# Antibody substitutions against a HEPN domain-containing protein

The target was a HEPN domain-containing protein from unclassified Anaerolineae.

Target sequence: MINIEKHVAYWRDTATKDLQFAERLINRDQEIAYGLFFVHLSLEKAIKAHVCKQTKQIPPRIHNLLALAKLGEVGLSQEQRDYCTKMNLYNIEGRYPDMYFPQPSLEKAQEYLATAKEMITWLLNQL

Starting antibody Fv, numbered sequentially along each chain: VH: QVQLQQSGAELMKPGASVKISCKATGYTFTSYTIAWVKQRPGHGLEWIGEIDPEDGETNYNEKFKGKATFTADTSSNTAYMQLSSLTSEDSAVYYCARVDIRDPDEDYWGQGTTLTVSS VL: DIQMTQTTSSLSASLGDRVTISCRASQDRVFMLNWYQQKPDGTVKLLIYYVARLASGVPSRFSGSGSGTDYSLTISNLEQEDIATYFCQQANRFPFTFGGGTKLEIK

In silico complex, binder last:
Amino acid sequence: MINIEKHVAYWRDTATKDLQFAERLINRDQEIAYGLFFVHLSLEKAIKAHVCKQTKQIPPRIHNLLALAKLGEVGLSQEQRDYCTKMNLYNIEGRYPDMYFPQPSLEKAQEYLATAKEMITWLLNQL
Amino acid sequence: QVQLQQSGAELMKPGASVKISCKATGYTFTSYTIAWVKQRPGHGLEWIGEIDPEDGETNYNEKFKGKATFTADTSSNTAYMQLSSLTSEDSAVYYCARVDIRDPDEDYWGQGTTLTVSS
Amino acid sequence: DIQMTQTTSSLSASLGDRVTISCRASQDRVFMLNWYQQKPDGTVKLLIYYVARLASGVPSRFSGSGSGTDYSLTISNLEQEDIATYFCQQANRFPFTFGGGTKLEIK
Repeated sequence: MINIEKHVAYWRDTATKDLQFAERLINRDQEIAYGLFFVHLSLEKAIKAHVCKQTKQIPPRIHNLLALAKLGEVGLSQEQRDYCTKMNLYNIEGRYPDMYFPQPSLEKAQEYLATAKEMITWLLNQL
Repeated sequence: QVQLQQSGAELMKPGASVKISCKATGYTFTSYTIAWVKQRPGHGLEWIGEIDPEDGETNYNEKFKGKATFTADTSSNTAYMQLSSLTSEDSAVYYCARVDIRDPDEDYWGQGTTLTVSS
Repeated sequence: DIQMTQTTSSLSASLGDRVTISCRASQDRVFMLNWYQQKPDGTVKLLIYYVARLASGVPSRFSGSGSGTDYSLTISNLEQEDIATYFCQQANRFPFTFGGGTKLEIK
């Protein structure tokens, strides 16, 4: 129960892979709904790495980024909390991001992606 | 260890109903969706639908609406699929599976339940 | 509904061979594309998800690729334990749909 370092690495590595996938979806494929779903998912997994490290347990299946940050005792700035609140909207209920949601522009989606890259770098450097 | 244990084989007559169970162990039952899949030779695999055990929310493939009904009992960590008005076309192996597009590495399948419908 | 087609229903190969199993989608950009292995005893296991990402515990001789409407599963250095039926599946859009399967046999 066991190898916490292995589990932290799992969440870190899959967060990185999901962010790369999100970038491909947004920039190459212009799949904005799915791209932002994976932006949120990458943030979720990066914070779950902190939860795993802090609690020495497998993180709970929670998708709210602020709730996860509290569990992981991640000290977020107000700007980071505002961003996470906004990104929580892209944790679309169910498994079908293409439901009837207003999509932001490609430019706005690219802005959210860039912010996620910065935040994930910040999160992972603190592990 | 995550495990999905399904109920045993069923032999049924046309027109009857049957209820197949899927008991979950090794994880928090309410945290994951349970999917149901039908397999007939020559027809491949068909996704019947899914249930979220936390709130009982269901999604059905339109092909199976009226045929399949999902329930979940959180006190016994068991998902159920009831098939009604059985015909020979319902003869198949039925699987339950724990699936999640957010973390597909957590994909686990039951062993399958064979249903035979004959006169 | 998105249709998934595996035109090859059965494939024979020798141990050590490189085998490629094909899957075609009825529309392009199926990026939630999975590959499942079903052993002869009925056991089902996820091999590949998101087109090319290897599931945990799956041997590295398995790989996935594809884009547009055309996707494939490759098994390098075929082993006896790889005798199974392989299904592609899309999870982009409800209802999820599977290919018809490709049964792999050893000569």

All structures and effects here came from computational prediction, and real binding may differ.

## 1. Heavy-chain S31N + light-chain A91V

Heavy-chain S31, in CDR-H1, lay against target R61 and hydrogen-bonded to it through the backbone. Light-chain A91, in CDR-L3, had no stable contact. Under this candidate, interaction with the target was predicted to be favoured, and both substitutions were kept.

N31 still rested on R61, which gained a salt bridge from heavy-chain E54, while V91 made no lasting contact. Better charge pairing may have helped, but neither substitution could be credited alone.

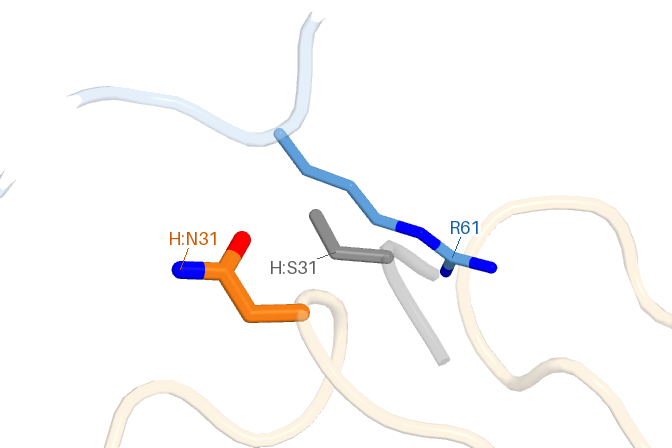
Heavy-chain S31N beside target R61, with the old side chain gray, the new one orange and target residues blue. These views use one predicted model apiece and draw its polar contacts as dashes; the text counts only contacts that most of the models share.

## 2. Heavy-chain D52E + D103E

D52, in CDR-H2, formed a salt bridge with target R61, and D103, in CDR-H3, hydrogen-bonded to and leaned on target Y10. Adding the pair was expected to leave binding about the same, and it was not kept.

E52 and heavy-chain E54 both lost their bridges to R61, while E103 shifted to target W11. Heavy-chain D100 took up R61, so nearby acids may have covered for one another.

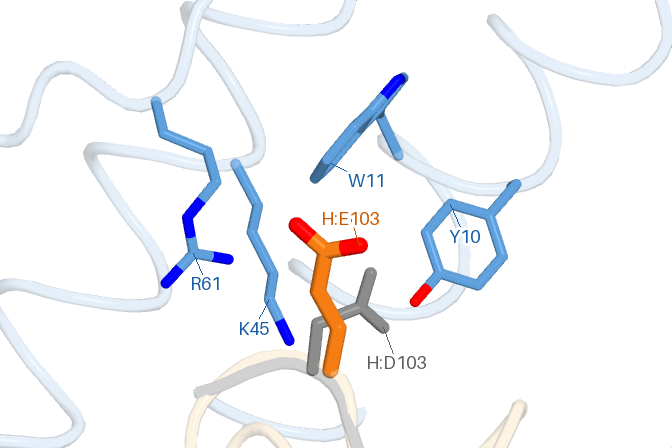
Heavy-chain D103E with target Y10, W11, K45 and R61.

## 3. Light-chain F31V

F31, in CDR-L1, packed against target L25 and E31. Relative to the best design so far, the substitution improved predicted binding and was carried forward.

Valine kept both contacts and added target Y34. A compact side chain probably fitted this partly hydrophobic patch more easily than a ring.

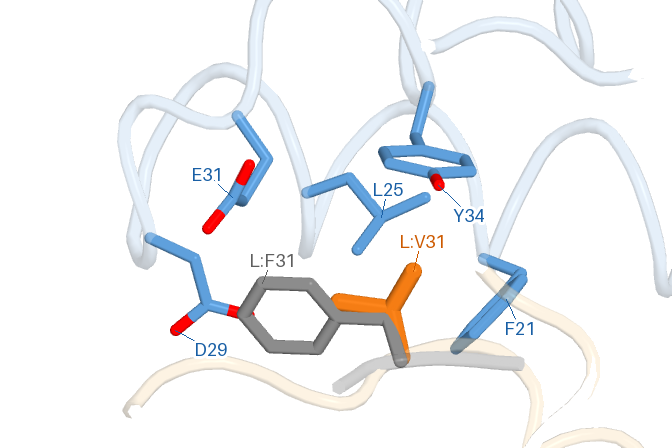
Light-chain F31V with target F21, L25, E31 and Y34.

## 4. Heavy-chain N31T

N31 rested against target R61. With threonine there, the modelled interaction was disfavoured, so asparagine stayed.

T31 traded that packing for a backbone hydrogen bond to R61. Other contacts came and went in both chains, without clearly explaining the decline.

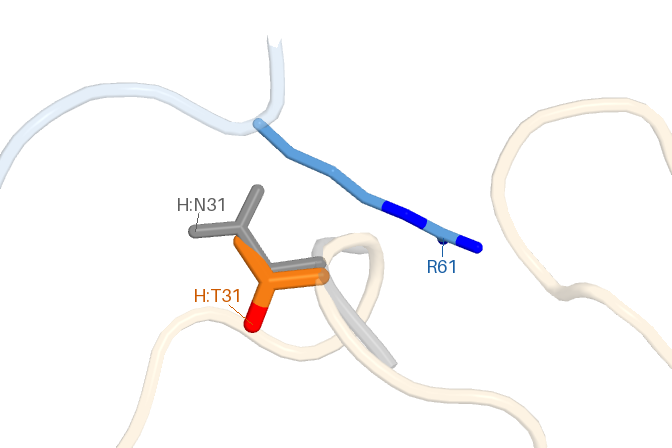
Heavy-chain N31T beside target R61.

## 5. Light-chain R53Y

R53, in CDR-L2, formed a salt bridge with target D18, lay along target K17 and hydrogen-bonded to its backbone. Tyrosine was predicted to make binding much weaker and was rejected.

Y53 touched target K17 and F21 but lost both polar links. Ring packing apparently could not replace a positive charge beside D18.

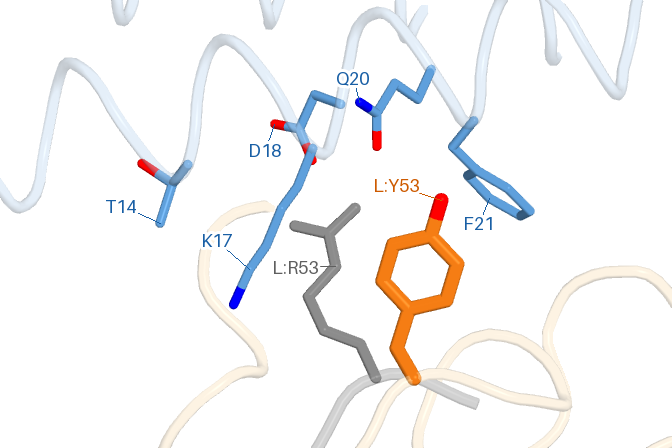
Light-chain R53Y with target K17, D18 and F21.

## 6. Heavy-chain E50Y + light-chain V91I

Heavy-chain E50, in CDR-H2, hydrogen-bonded to target Y96, which light-chain V91 only grazed. The candidate reduced computed binding and was set aside.

Neither new residue held a contact. Losing the glutamate's hydrogen bond was a plausible cause, though the isoleucine may have contributed.

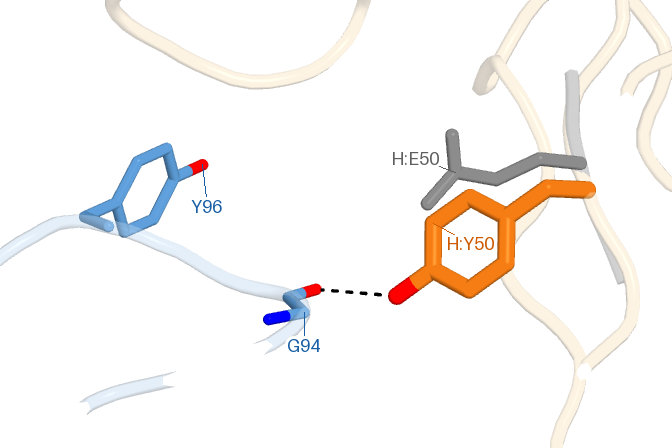
Heavy-chain E50Y near target G94 and Y96.

## 7. Heavy-chain E50F + E54Q

In CDR-H2, E50 hydrogen-bonded to target Y96 and E54 formed a salt bridge with target R61. Under this pair, the predicted interaction was strongly disfavoured, and both glutamates stayed.

F50 found no steady partner, Q54 scarcely reached R61, and heavy-chain T30 lost its backbone bond to that arginine. Removing acids from a region facing target arginines was probably costly, although the two effects were not separated.

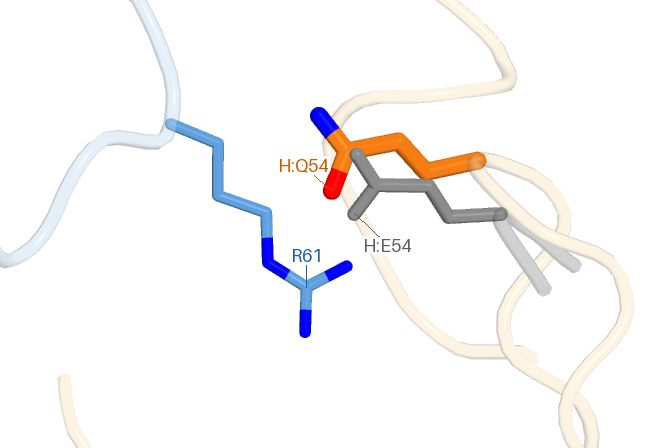
Heavy-chain E54Q beside target R61.

## 8. Light-chain Y50S

Y50, in CDR-L2, packed against target F21 and F38. Serine was expected to weaken binding greatly and was discarded.

S50 reached only F21, and light-chain N92 lost its backbone bond to target Y34. New salt bridges elsewhere did not compensate, suggesting that these helical phenylalanines needed a broad surface to cover them.

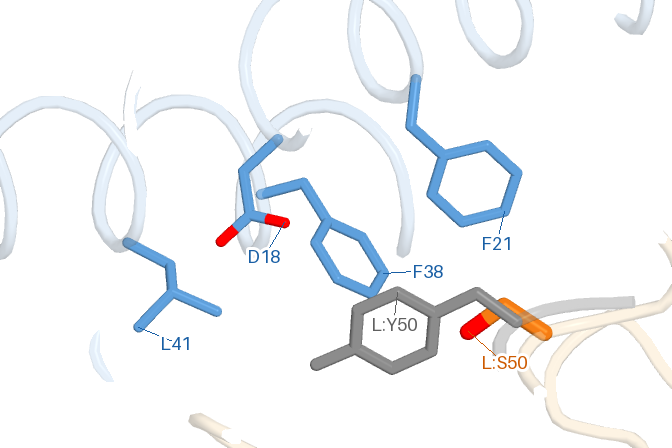
Light-chain Y50S with target F21, F38 and L41.

## 9. Light-chain M32L + F96I

M32, in CDR-L1, touched target Y34 and F38, while F96, in CDR-L3, lay against target Y96. Together the substitutions improved predicted binding, and the candidate became the best design so far.

L32 added target F21 to its contacts, whereas I96 merely brushed target R95. Heavy-chain I101 and R102 also engaged target E93, by packing and a salt bridge respectively. Fuller coverage of the aromatic patch or the settling of CDR-H3 could have explained the gain.

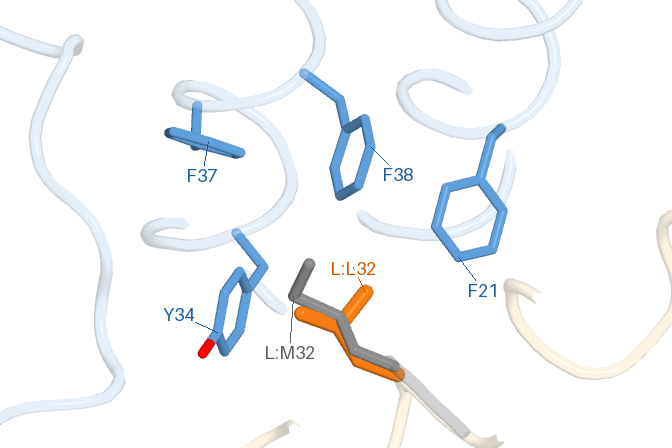
Light-chain M32L among target F21, Y34, F37 and F38.

## 10. Heavy-chain R102L + D105W

R102, in CDR-H3, packed against target F37, L41 and H63. It also hydrogen-bonded to target N91, made a backbone bond to K45 and formed a salt bridge with E93. Nearby D105 only skimmed target Y10. Under this candidate, the modelled interaction was heavily disfavoured, and it was dropped.

The complex could not be placed reliably, so no new contacts could be read. Losing the well-connected arginine was a likely cause, but the bulky tryptophan could also have interfered.

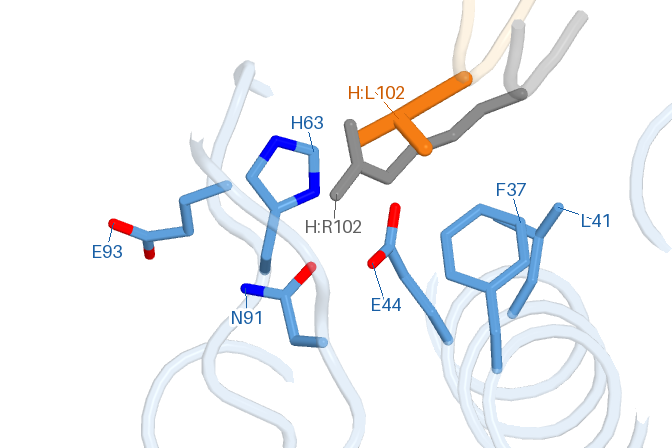
Heavy-chain R102L with target F37, L41, H63, N91 and E93.

## 11. Heavy-chain N59Q + R102Y

N59, in CDR-H2, hydrogen-bonded to and packed against target Y96, while R102 filled the pocket by target F37, L41 and H63. Adding the pair was predicted to make binding far weaker, so neither was kept.

Q59 lost Y96. Y102 preserved the arginine's contacts except the salt bridge to target E93. The missing charge, the lost Y96 contact or both may have been responsible.

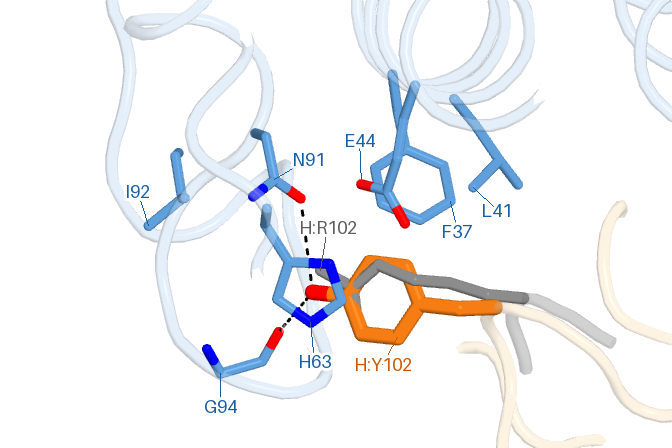
Heavy-chain R102Y with target F37, L41, H63 and N91.

## 12. Light-chain V31L + F94I

V31 touched target L25, E31 and Y34. F94, in CDR-L3, packed against target R95 and Y96 and shared a backbone-to-backbone hydrogen bond with R95. This candidate sharply reduced computed binding and was rejected.

L31 kept the same partners, but I94 retained only Y96, and CDR-H3 lost its hold on target E93. That pointed toward the missing ring, without excluding a poorer fit for leucine.

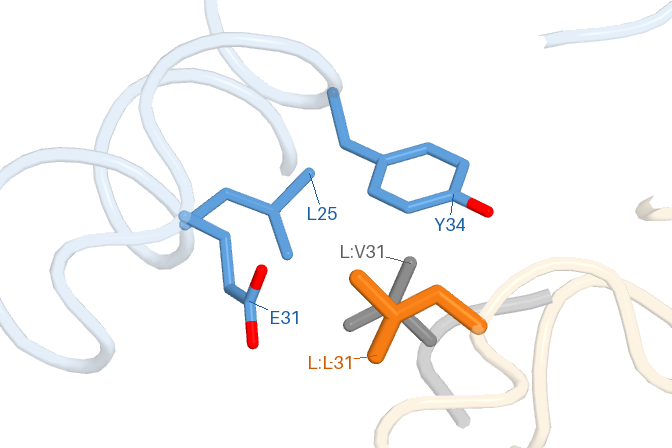
Light-chain V31L with target L25, E31 and Y34.

## 13. Heavy-chain I101V

I101, in CDR-H3, rested on target E93 and R95. With valine, the predicted interaction was essentially unaffected, and isoleucine stayed.

V101 touched both residues too, so the extra carbon seemed dispensable.

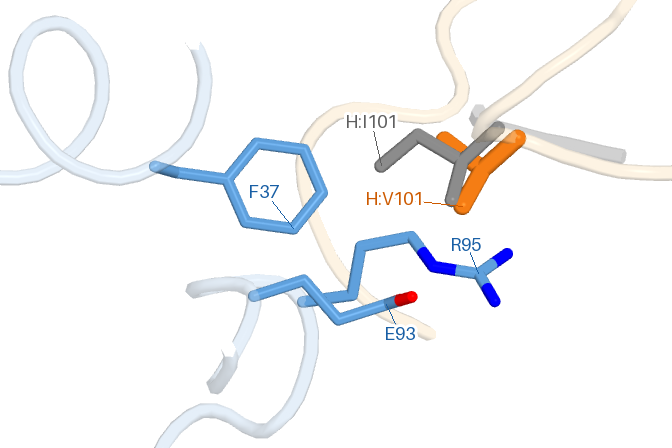
Heavy-chain I101V with target F37, E93 and R95.

## 14. Light-chain R29H + N92Q

R29, in CDR-L1, packed and formed a salt bridge with target E31 and hydrogen-bonded to the backbone of target D29. N92, in CDR-L3, made a backbone bond to target Y34. The pair was expected to make little difference to binding and was not adopted.

H29 still touched E31, now with a hydrogen bond, and Q92 added packing against Y34. Either both positions were tolerant or a loss and a gain cancelled.

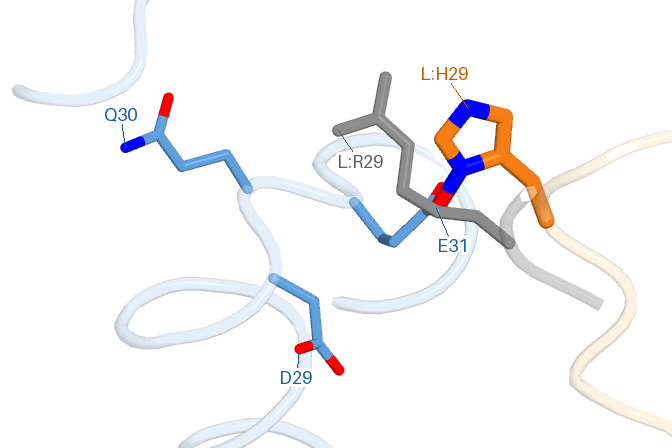
Light-chain R29H with target D29, Q30 and E31.

## 15. Heavy-chain R102V

R102 combined packing against target F37, L41 and H63 with polar links to K45, N91 and E93. Valine greatly reduced predicted binding, and arginine was retained.

V102 touched target L41 and E44 and kept the backbone bond to K45, but lost the other partners. This lone substitution isolated the position's importance. Together with the leucine and tyrosine candidates, it suggested that the pocket wanted both reach and positive charge.

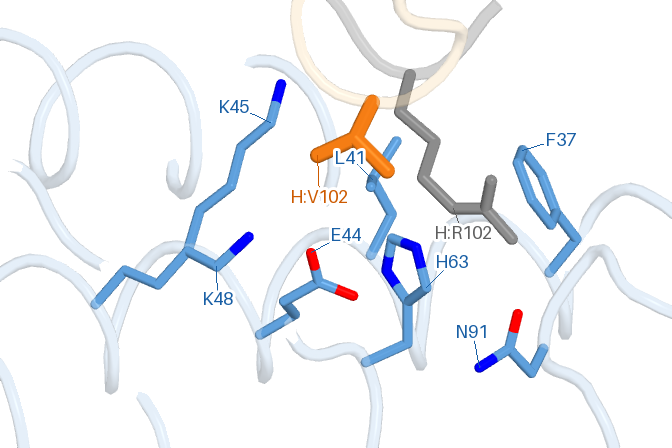
Heavy-chain R102V with target F37, L41, E44, K45, H63 and N91.

## 16. Heavy-chain E106D

E106, in CDR-H3, made only glancing contact with target Y10. Under this candidate, the computed interaction was largely unchanged, and glutamate stayed.

The shorter D106 had no stable contact, but there had probably been little to lose.

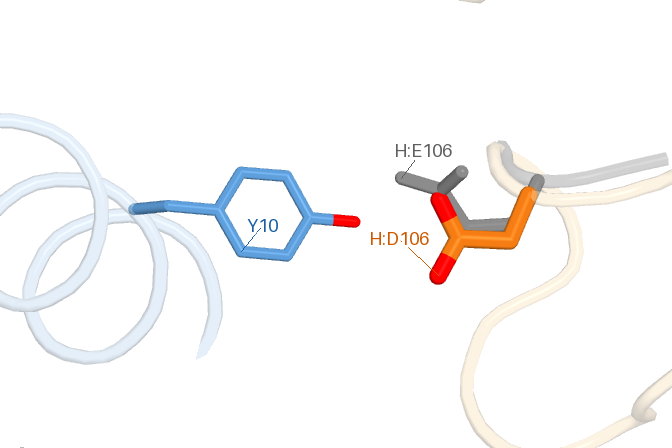
Heavy-chain E106D near target Y10.

## 17. Light-chain V91A + F94T

V91 lightly touched target Y34 and R95, while F94 lay against target R95 and Y96, with a backbone bond to R95. Adding the pair was predicted to weaken binding, and it was not kept.

A91 grazed Y96, and T94 held Y96 alone. As with isoleucine at this position, the R95 contacts and the CDR-H3 links to target E93 disappeared. The phenylalanine may therefore have steadied this target loop, although it was never replaced by itself.

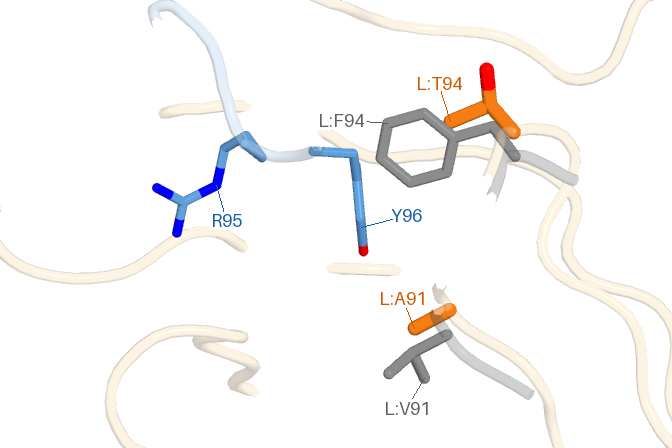
Light-chain V91A + F94T with target R95 and Y96.

## What the predictions favoured

The best design was candidate 9, carrying heavy-chain S31N and light-chain F31V + M32L + A91V + F96I. It had a confidently modelled interface and was predicted to bind far better than the starting antibody.

Final sequence: VH: QVQLQQSGAELMKPGASVKISCKATGYTFTNYTIAWVKQRPGHGLEWIGEIDPEDGETNYNEKFKGKATFTADTSSNTAYMQLSSLTSEDSAVYYCARVDIRDPDEDYWGQGTTLTVSS VL: DIQMTQTTSSLSASLGDRVTISCRASQDRVVLLNWYQQKPDGTVKLLIYYVARLASGVPSRFSGSGSGTDYSLTISNLEQEDIATYFCQQVNRFPITFGGGTKLEIK

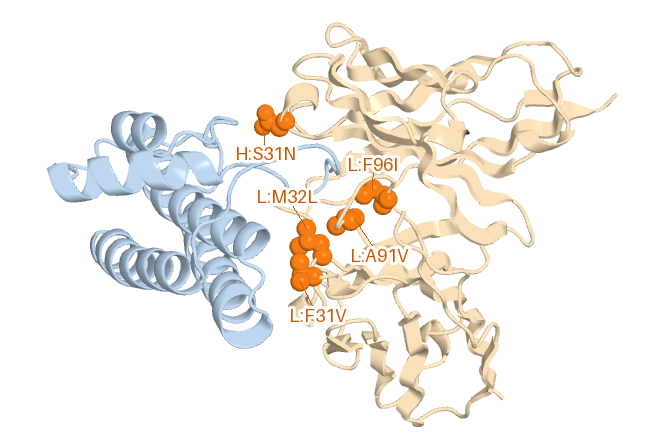
The final complex, with the target pale blue, the binder pale orange and side chains that differ from the start as orange spheres.

On the target's helical patch of F21, L25, Y34 and F38, the predictions favoured fitted hydrophobic side chains: compact light-chain V31, aromatic Y50 and, less certainly, L32. They also favoured long, positive side chains at heavy-chain R102, reaching past target F37 and L41 to N91 and E93, and at light-chain R53, facing target D18.

Evidence around the target's loops came mostly from paired substitutions. It favoured acidic heavy-chain E50 and E54 toward target R95 and R61, asparagine at heavy-chain 31 and 59, and aromatic light-chain F94 against target R95 and Y96. Conservative changes at heavy-chain 101 and 106 mattered little. The models argued against removing paired charges, placing rings at heavy-chain 50, or shrinking the aromatic side chains at light-chain 50 and 94.